# Side-chain recognition between a minibinder and ribonuclease VapC

The target, bacterial ribonuclease VapC: MIVDASAILAILLEESDGDAMEDKLLSPRQRHAMSPVNYLEAAVKADGLKDTRKGAELNNLLADFGIEIVVVTPEQALLAREAYKQFGKGNHPAKLNLGDCFAYALAKARREPLLFKGDDFRMTDIEAAI

The starting minibinder, 63 residues long: MTRKEKRAKYAPDLKILQKLNAALEYTRENPGKFEPGGRAALIARIERESDKVMRRIRAVKAL

Co-folded model of the target and the binder:
């Protein structure tokens, strides 16, 4: 399954929905992937925290759950562009930011569900993992 | 016990689960590498081992 920054941050920051994200990542028979754009988005937030251990904890979570950071392809770039035109901030109630568009693009390119927190992707045609 | 402490406790089983997931993917993607019926038997064995690992992980999460 494809992992958005919001899902891994929910686990890292021990948010109320972190258990549900963790439970879904524990699914047997599934390998997980993340866009480098969403990894950077999560890492910037983790590195900005007062607790300086959170950056290393983010990487440990990715390793523990077997979340692979995959390459961004030209196909993903085109899909992300179309996602922003259709669902982007200022264009649609979904208000996808640039990072969201790359999570969308990876999920579309691989035909896999997306793991995310909140409602924004639910207003799109993406398959939700939860 | 905190969620972080529970994760540290089941982390060794997460590594086993990752190996089982990789083995399952290989077995499914390489049908020509198995005798008749052998691929299906191996898939079933991997899935049973995955279920055992998942039961251990769930037991830790229930603490």
């Amino acid at each position: 399954m494809i992992v958005d920054a919001s899902a891994i941050l929910a686990i890292l920051l021990e948010e109320s929905d972190g258990d549900a994200m963790e439970d879904k990542l524990l699914s047997p028979r599934q390998r997980h992937a993340m866009s480098p754009v969403n990894y950077l988005e999560a890492a910037v937030k983790a590195d900005g925290l007062k607790d300086t251990r959170k950056g290393a904890e983010l990487n440990n979570l990715l390793a523990d759950f077997g979340i692979e950071i995959v390459v961004v392809t030209p196909e993903q770039a085109l899909l992300a562009r179309e996602a922003y035109k259709q669902f982007g901030k200022g264009n649609h109630p979904a208000k996808l930011n640039l990072g969201d568009c790359f999570a969308y693009a990876l999920a579309k390119a691989r035909r896999e569900p997306l793991l995310f927190k909140g409602d924004d992707f639910r207003m799109t045609d993406i398959e939700a993992a939860i | 016990m905190t969620r972080k402490e529970k994760r540290a406790k089941y982390a060794p089983d997460l590594k086993i689960l990752q190996k089982l997931n990789a083995a399952l993917e290989y077995t499914r993607e390489n049908p020509g590498k198995f005798e008749p019926g052998g691929r299906a038997a191996l898939i079933a064995r991997i899935e049973r081992e995955s279920d055992k690992v998942m039961r251990r992980i769930r037991a830790v999460k229930a603490l």

The site on VapC comprised an acidic helical patch (Asp19, Glu22, Asp23), a hydrophobic surface (Leu26, Leu61, Phe65), a helix end (Ala63 to Gly66), and a loop leading through Pro28, Arg29 and Gln30 to Arg31. The binder's first helix spanned this site, while its second met the loop, Leu26 and the acidic patch.

All structures and outcomes described here were predicted by a model, and binding was never measured. Each variant was made by editing the current lead, the best binder up to that point, and was compared with it.

## The acidic patch and the helix end

Changing lysine 61 to leucine gave a variant that ranked far lower than the start. From the second helix, the lysine had formed salt bridges with target Glu22 and Asp23 and rested against Leu26. With leucine, the binder could not be placed reliably. Losing a positive charge beside these carboxylates was a plausible cause, at least in this sequence background.

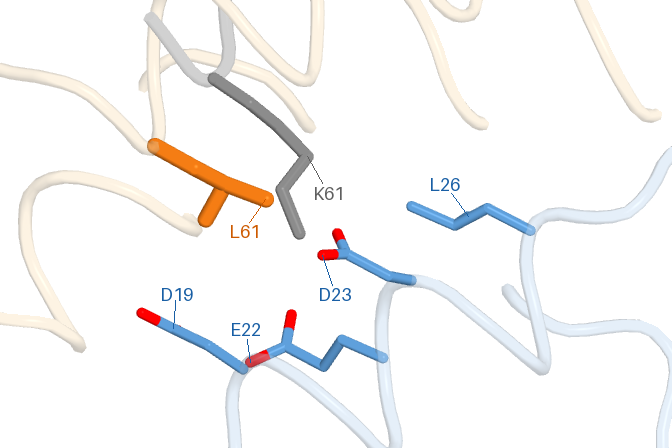
Lysine 61 (gray) to leucine (orange), with target Asp19, Glu22, Asp23 and Leu26 in blue. Dashes in these pictures mark polar contacts in a single prediction; a bond that most other predictions lack is treated as absent in the text.

With glutamine 18 changed to asparagine, the modelled interface improved. Both amides hydrogen-bonded from the first helix to the backbone of target Ala63 and Asp64, although the shorter one no longer lay against Gly66. Binder Arg3 also lost its hold on target Glu14. A less flexible side chain may have made the same bonds more cheaply, but the contacts showed no obvious gain. This variant became the current lead.

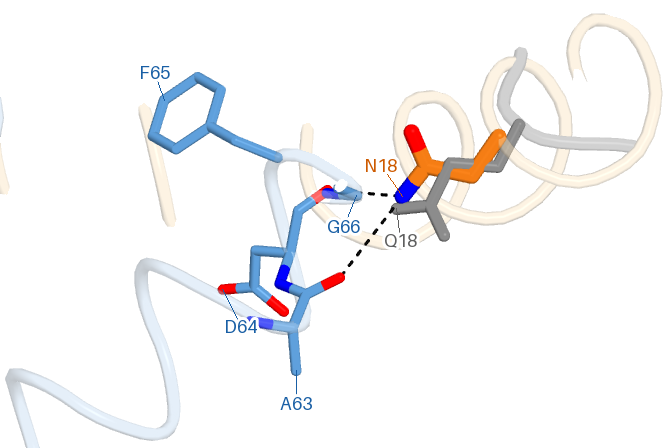
Glutamine 18 to asparagine, beside target Ala63, Asp64, Phe65 and Gly66.

## The hydrophobic surface and its charged border

Editing leucine 14 to tryptophan left predicted affinity about the same. Leucine had packed from the first helix against target Leu26, Asp64 and Phe65. The indole kept Leu26 and Phe65, left Asp64, and reached Glu22 and Leu25. Among the accompanying changes, binder Tyr10 came off target Leu26 and binder Asn18 lost its bond to target Ala63. Gains and losses apparently cancelled, and leucine was retained.

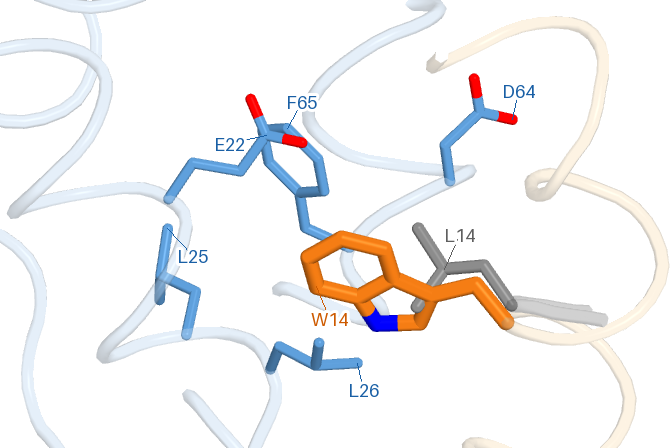
Leucine 14 to tryptophan, among target Glu22, Leu25, Leu26, Asp64 and Phe65.

Lysine 61 to leucine, now made alongside Asn18, caused the modelled interface to deteriorate sharply. In the current lead, the lysine paired with target Asp19 as well as Glu22 and Asp23. The variant again had no trustworthy binding geometry, suggesting that this background also depended on the charge.

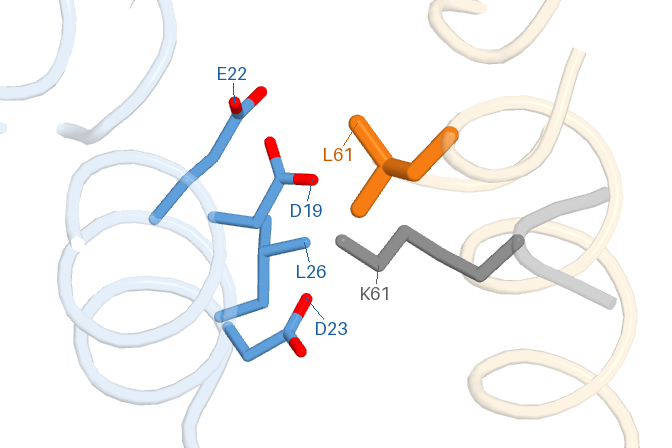
Lysine 61 to leucine, facing target Asp19, Glu22, Asp23 and Leu26.

The variant changing arginine 7 to lysine ranked lower. Early in the first helix, arginine had bridged to target Glu22 while lying against Ile11, Leu61 and Phe65. Lysine kept Phe65 but paired with target Asp64 instead, and the salt bridges from binder Lys4 to target Glu57 and binder Lys61 to target Asp19 disappeared. Charge alone seemed insufficient without the reach and flat face of the guanidinium group.

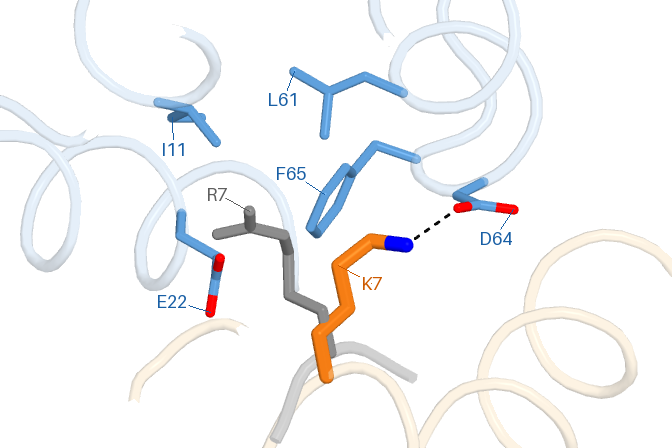
Arginine 7 to lysine, with target Ile11, Glu22, Leu61, Asp64 and Phe65.

## The loop at Pro28 and Arg29

Predicted affinity was lower after the edit of serine 50 to asparagine. The serine, on the second helix, had only grazed target Pro28, whereas asparagine packed against it. Elsewhere, binder Arg7 lost contact with target Ile11. These changes did not clearly explain the result, though pressing an amide against proline without a hydrogen-bond partner may have carried a desolvation cost.

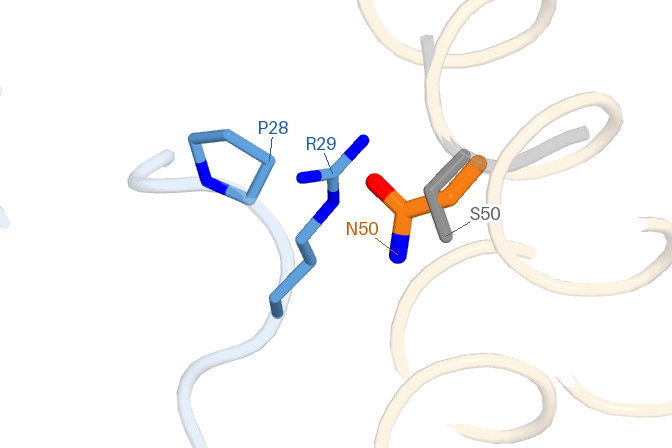
Serine 50 to asparagine, near target Pro28 and Arg29.

When leucine 24 was changed to lysine, the modelled interface deteriorated. This first-helix leucine had lain against target Arg29, and lysine traded that packing for a hydrogen bond to its backbone. Binder Tyr10, Glu25 and Glu47 also lost packing against target Leu26, Arg31 and Arg29, respectively. An added positive charge probably suited this basic stretch poorly.

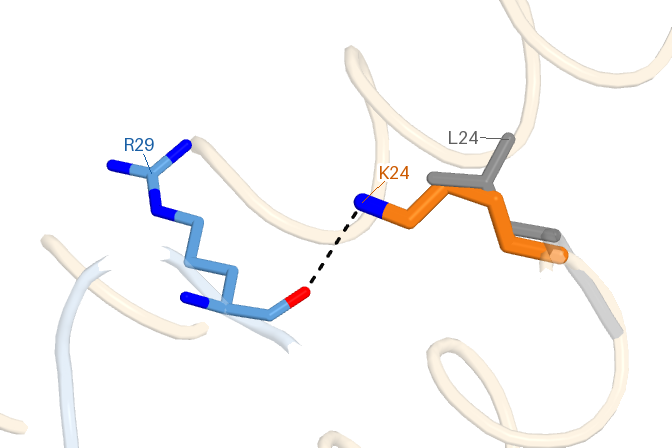
Leucine 24 to lysine, next to target Arg29.

## The flanks and centre of the site

A variant combining lysine 4 to isoleucine with leucine 17 to valine ranked lower. Both positions lay on the first helix. Position 4 exchanged a salt bridge with target Glu57 for packing against Glu14, while valine 17 fell short of target Pro28, which leucine had touched. Binder Arg7 also lost packing against target Ile11 and Glu22. The missing charge, the shorter reach or both could have been responsible.

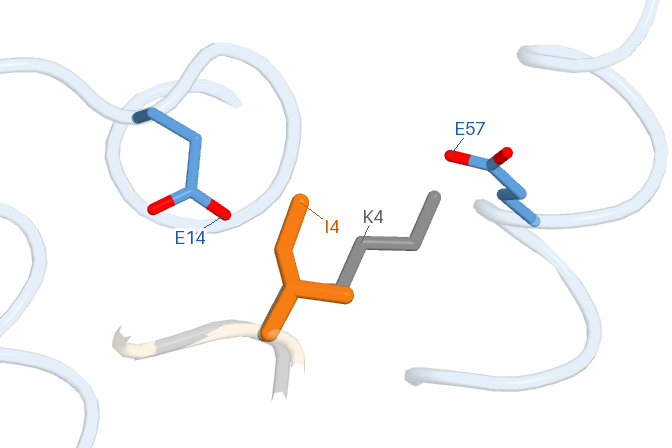
Lysine 4 to isoleucine, with target Glu14 and Glu57.

Leucine 14 to phenylalanine, together with aspartate 51 to threonine, made predicted affinity far lower. The ring kept leucine's partners and added target Leu25, but threonine, on the second helix, could not replace aspartate's salt bridge to target Arg29. The links from binder Asn18 to target Ala63 and binder Lys61 to target Asp19 were also lost. Since position 14 had tolerated tryptophan, the missing carboxylate was the likelier cause, although neither edit was tested alone.

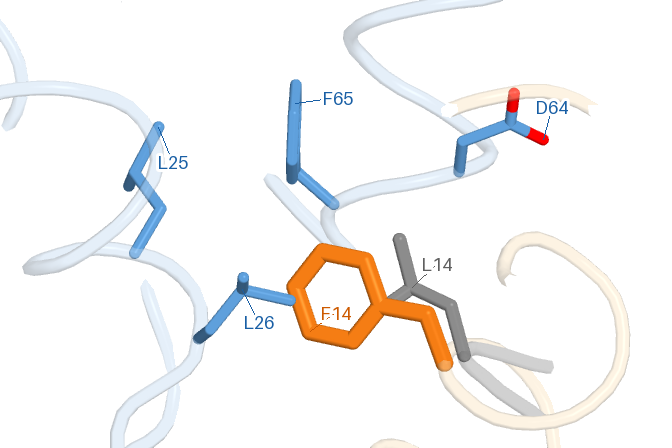
Leucine 14 to phenylalanine, among target Leu25, Leu26, Asp64 and Phe65.

## The basic and acidic ends of the site

The variant changing glutamate 25 to phenylalanine ranked higher. Glutamate, late in the first helix, had touched target Arg31 and formed a salt bridge with it. The ring spread across target Arg29, Gln30 and Arg31, and binder Glu29 took over the salt bridge, although binder Asn21 stopped packing against target Arg29. The benefit probably came from covering more of the loop while preserving the charge pair. Phe25 joined Asn18 in the current lead.

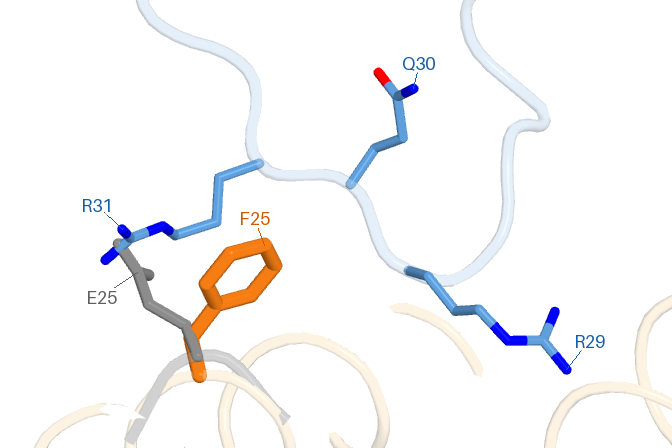
Glutamate 25 to phenylalanine, alongside target Arg29, Gln30 and Arg31.

Pairing arginine 45 to glutamate with lysine 61 to leucine left the ranking essentially unchanged. Neither residue at position 45, on the second helix, made lasting contact with VapC. Leucine gave up the lysine's salt bridges and merely brushed target Glu22, Asp23 and Leu26, while binder Arg3 left the backbone of target Glu15 to pair with Asp19 and Glu22. That compensation, the presence of Phe25 or the altered overall charge might explain why leucine was tolerated here. Neither edit was kept.

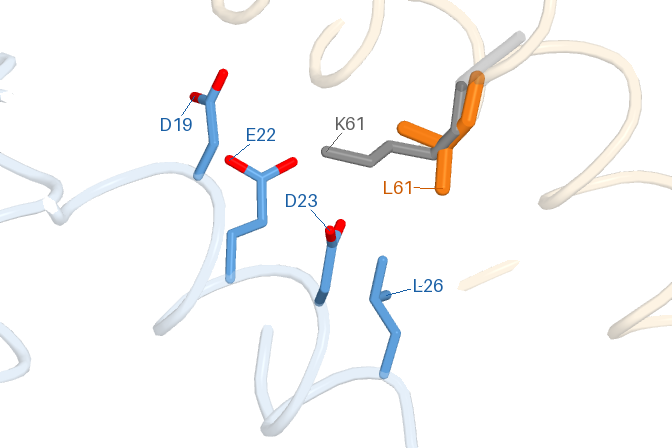
Lysine 61 to leucine, near target Asp19, Glu22, Asp23 and Leu26.

Predicted affinity held steady when arginine 28 was changed to lysine. The arginine, near the end of the first helix, had made only glancing contact with target Arg29, and lysine made none that persisted. A charge-preserving edit at the rim apparently mattered little, and it was not carried forward.

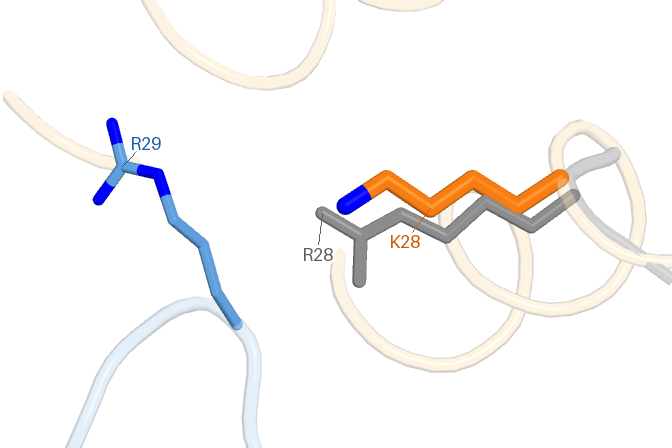
Arginine 28 to lysine, with target Arg29.

## From Leu26 along the loop backbone

With asparagine 21 changed to glutamate and isoleucine 57 to tryptophan, the modelled interface deteriorated greatly. The first-helix asparagine had hydrogen-bonded to the backbone of target Arg29 and Gln30, whereas glutamate, lacking a side-chain donor, only leaned on Arg29 and Arg31. On the second helix, isoleucine had touched target Leu26, but tryptophan met Pro28. The binder shifted, breaking the bond from its Tyr10 to target Glu22. Lost backbone recognition and added bulk were both plausible causes and could not be separated.

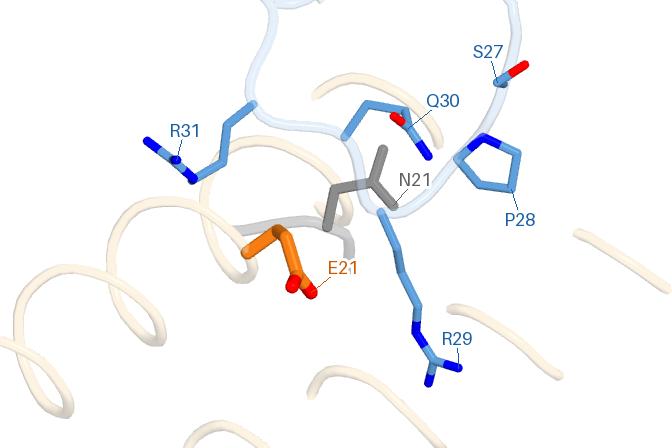
Asparagine 21 to glutamate, beside the target segment from Ser27 to Arg31.

A variant carrying tyrosine 10 to phenylalanine and leucine 24 to phenylalanine ranked level with the current lead. Position 10, on the first helix, stayed against target Leu26 but lost its hydrogen bond to Glu22. Position 24 still covered target Arg29, although that arginine's salt bridge with binder Glu47 disappeared. Either these polar contacts were dispensable or the larger side chain at 24 offset their loss. The current lead stayed unchanged.

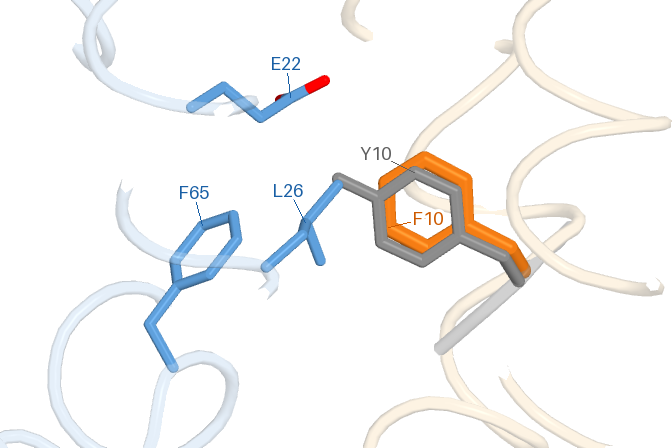
Tyrosine 10 to phenylalanine, with target Glu22, Leu26 and Phe65.

Editing phenylalanine 25 to valine resulted in lower predicted affinity. Valine touched target Arg31 but no longer reached Arg29 or Gln30, and a new contact between binder Asn21 and target Pro28 did not make up the difference. This suggested that the ring's breadth mattered more than hydrophobicity alone.

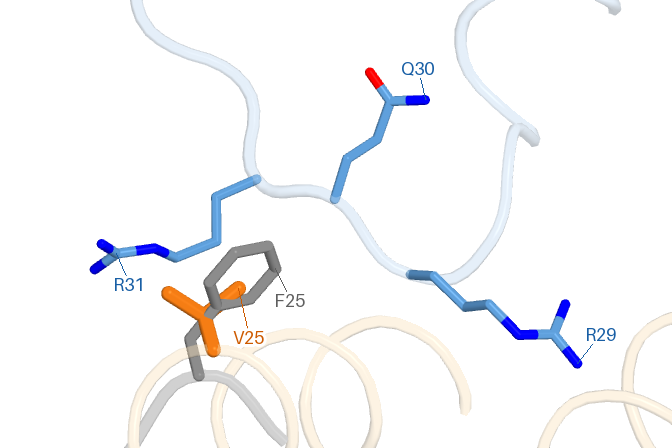
Phenylalanine 25 to valine, alongside target Arg29, Gln30 and Arg31.

## The target helices bearing Glu22 and Asp64

The modelled interface fared about the same with lysine 61 changed to arginine. Arginine preserved the salt bridges to target Asp19, Glu22 and Asp23 and the contact with Leu26, adding a hydrogen bond to the Asp19 backbone and packing against Glu22. Either long, positive side chain seemed to satisfy the patch, and lysine remained.

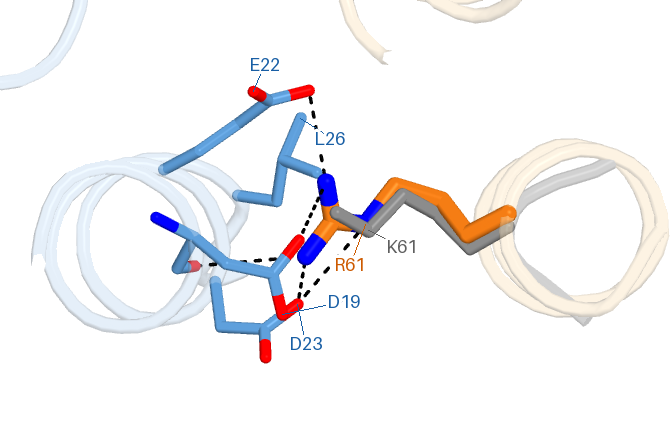
Lysine 61 to arginine, facing target Asp19, Glu22, Asp23 and Leu26.

Alanine 11 to leucine, combined with arginine 55 to valine, gave higher predicted affinity. Alanine had made no stable contact from the first helix, whereas leucine reached target Asp64. Position 55, on the second helix, had no lasting partner on VapC before or after. Binder Arg7 lost packing against target Ile11 and Glu22, and binder Asn18 lost its bond to target Ala63. The new packing may have outweighed these losses, but an indirect effect of valine could not be excluded. Both edits entered the current lead.

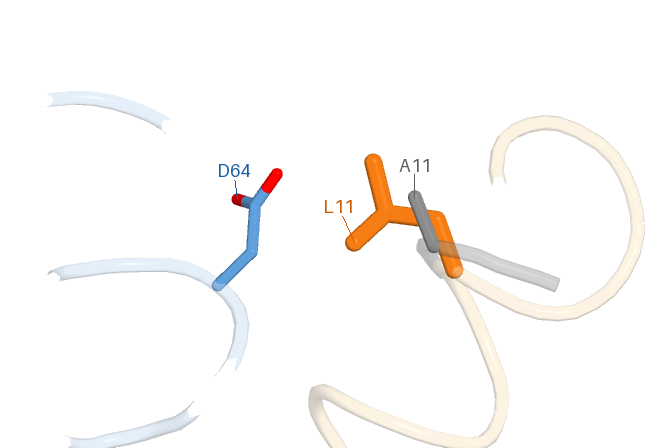
Alanine 11 to leucine, next to target Asp64.

Changing asparagine 18 to tyrosine produced a variant that ranked lower. The hydrogen bond to the backbone of target Asp64 gave way to ring packing against Gly66. As with glutamine, touching Gly66 brought no evident advantage, and the helix end appeared better matched by a compact amide.

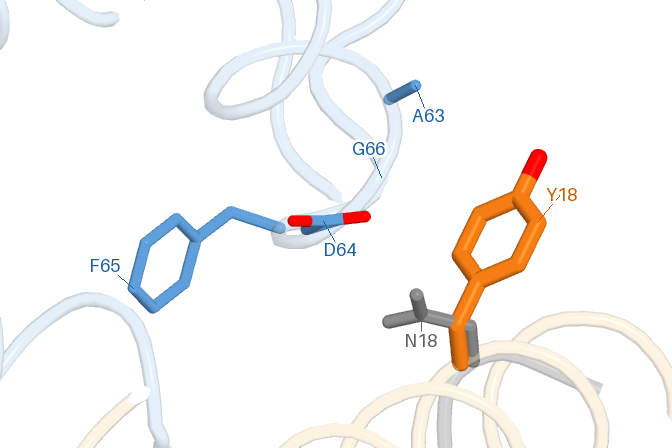
Asparagine 18 to tyrosine, beside target Ala63, Asp64, Phe65 and Gly66.

## The interface as a whole

The best design of the series: MTRKEKRAKYLPDLKILNKLNAALFYTRENPGKFEPGGRAALIARIERESDKVMVRIRAVKAL

It carried glutamine 18 to asparagine, glutamate 25 to phenylalanine, alanine 11 to leucine and arginine 55 to valine. It ranked far higher than the start, and its interface was predicted with confidence.

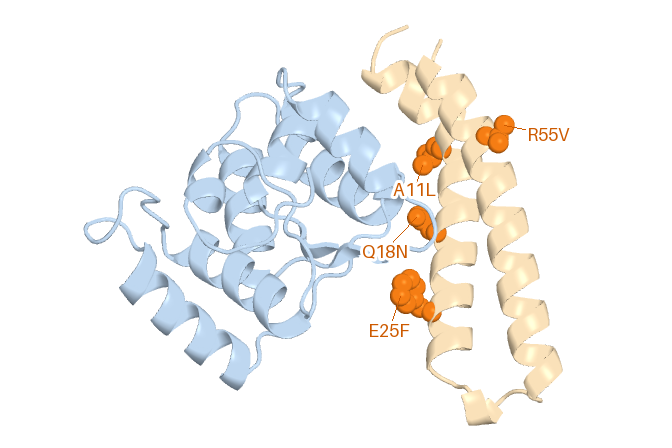
The final complex, with the target pale blue, the binder pale orange and side chains that differ from the start as orange spheres.

At the target's acidic patch, the predictions favored long, positive binder side chains: arginine at 7, and lysine or arginine at 61. Binder Tyr10, Leu14, Leu17, Met54 and Ile57 covered the nonpolar surface of target Leu26, Pro28 and Phe65, where enlarging position 14 offered no predicted benefit. Leucine at 11, against target Asp64, was favored together with valine at 55.

For exposed target backbone, the predictions favored a short amide at binder position 18 and, less certainly, at 21. Along the basic loop, they favored a nonpolar residue at 24 and a broad aromatic ring at 25, with binder Glu29, Glu47 and Asp51 supplying carboxylates for target Arg31 and Arg29.

The models argued against lysine at binder positions 7 or 24, tyrosine at 18, valine at 25 and asparagine at 50. Leucine at 61 was very costly except in the variant that also carried Phe25 and Glu45. Edits removing binder Lys4, Leu17, Asn21, Asp51 or Ile57 were disfavored too, though only as members of pairs, so their individual weights remained uncertain.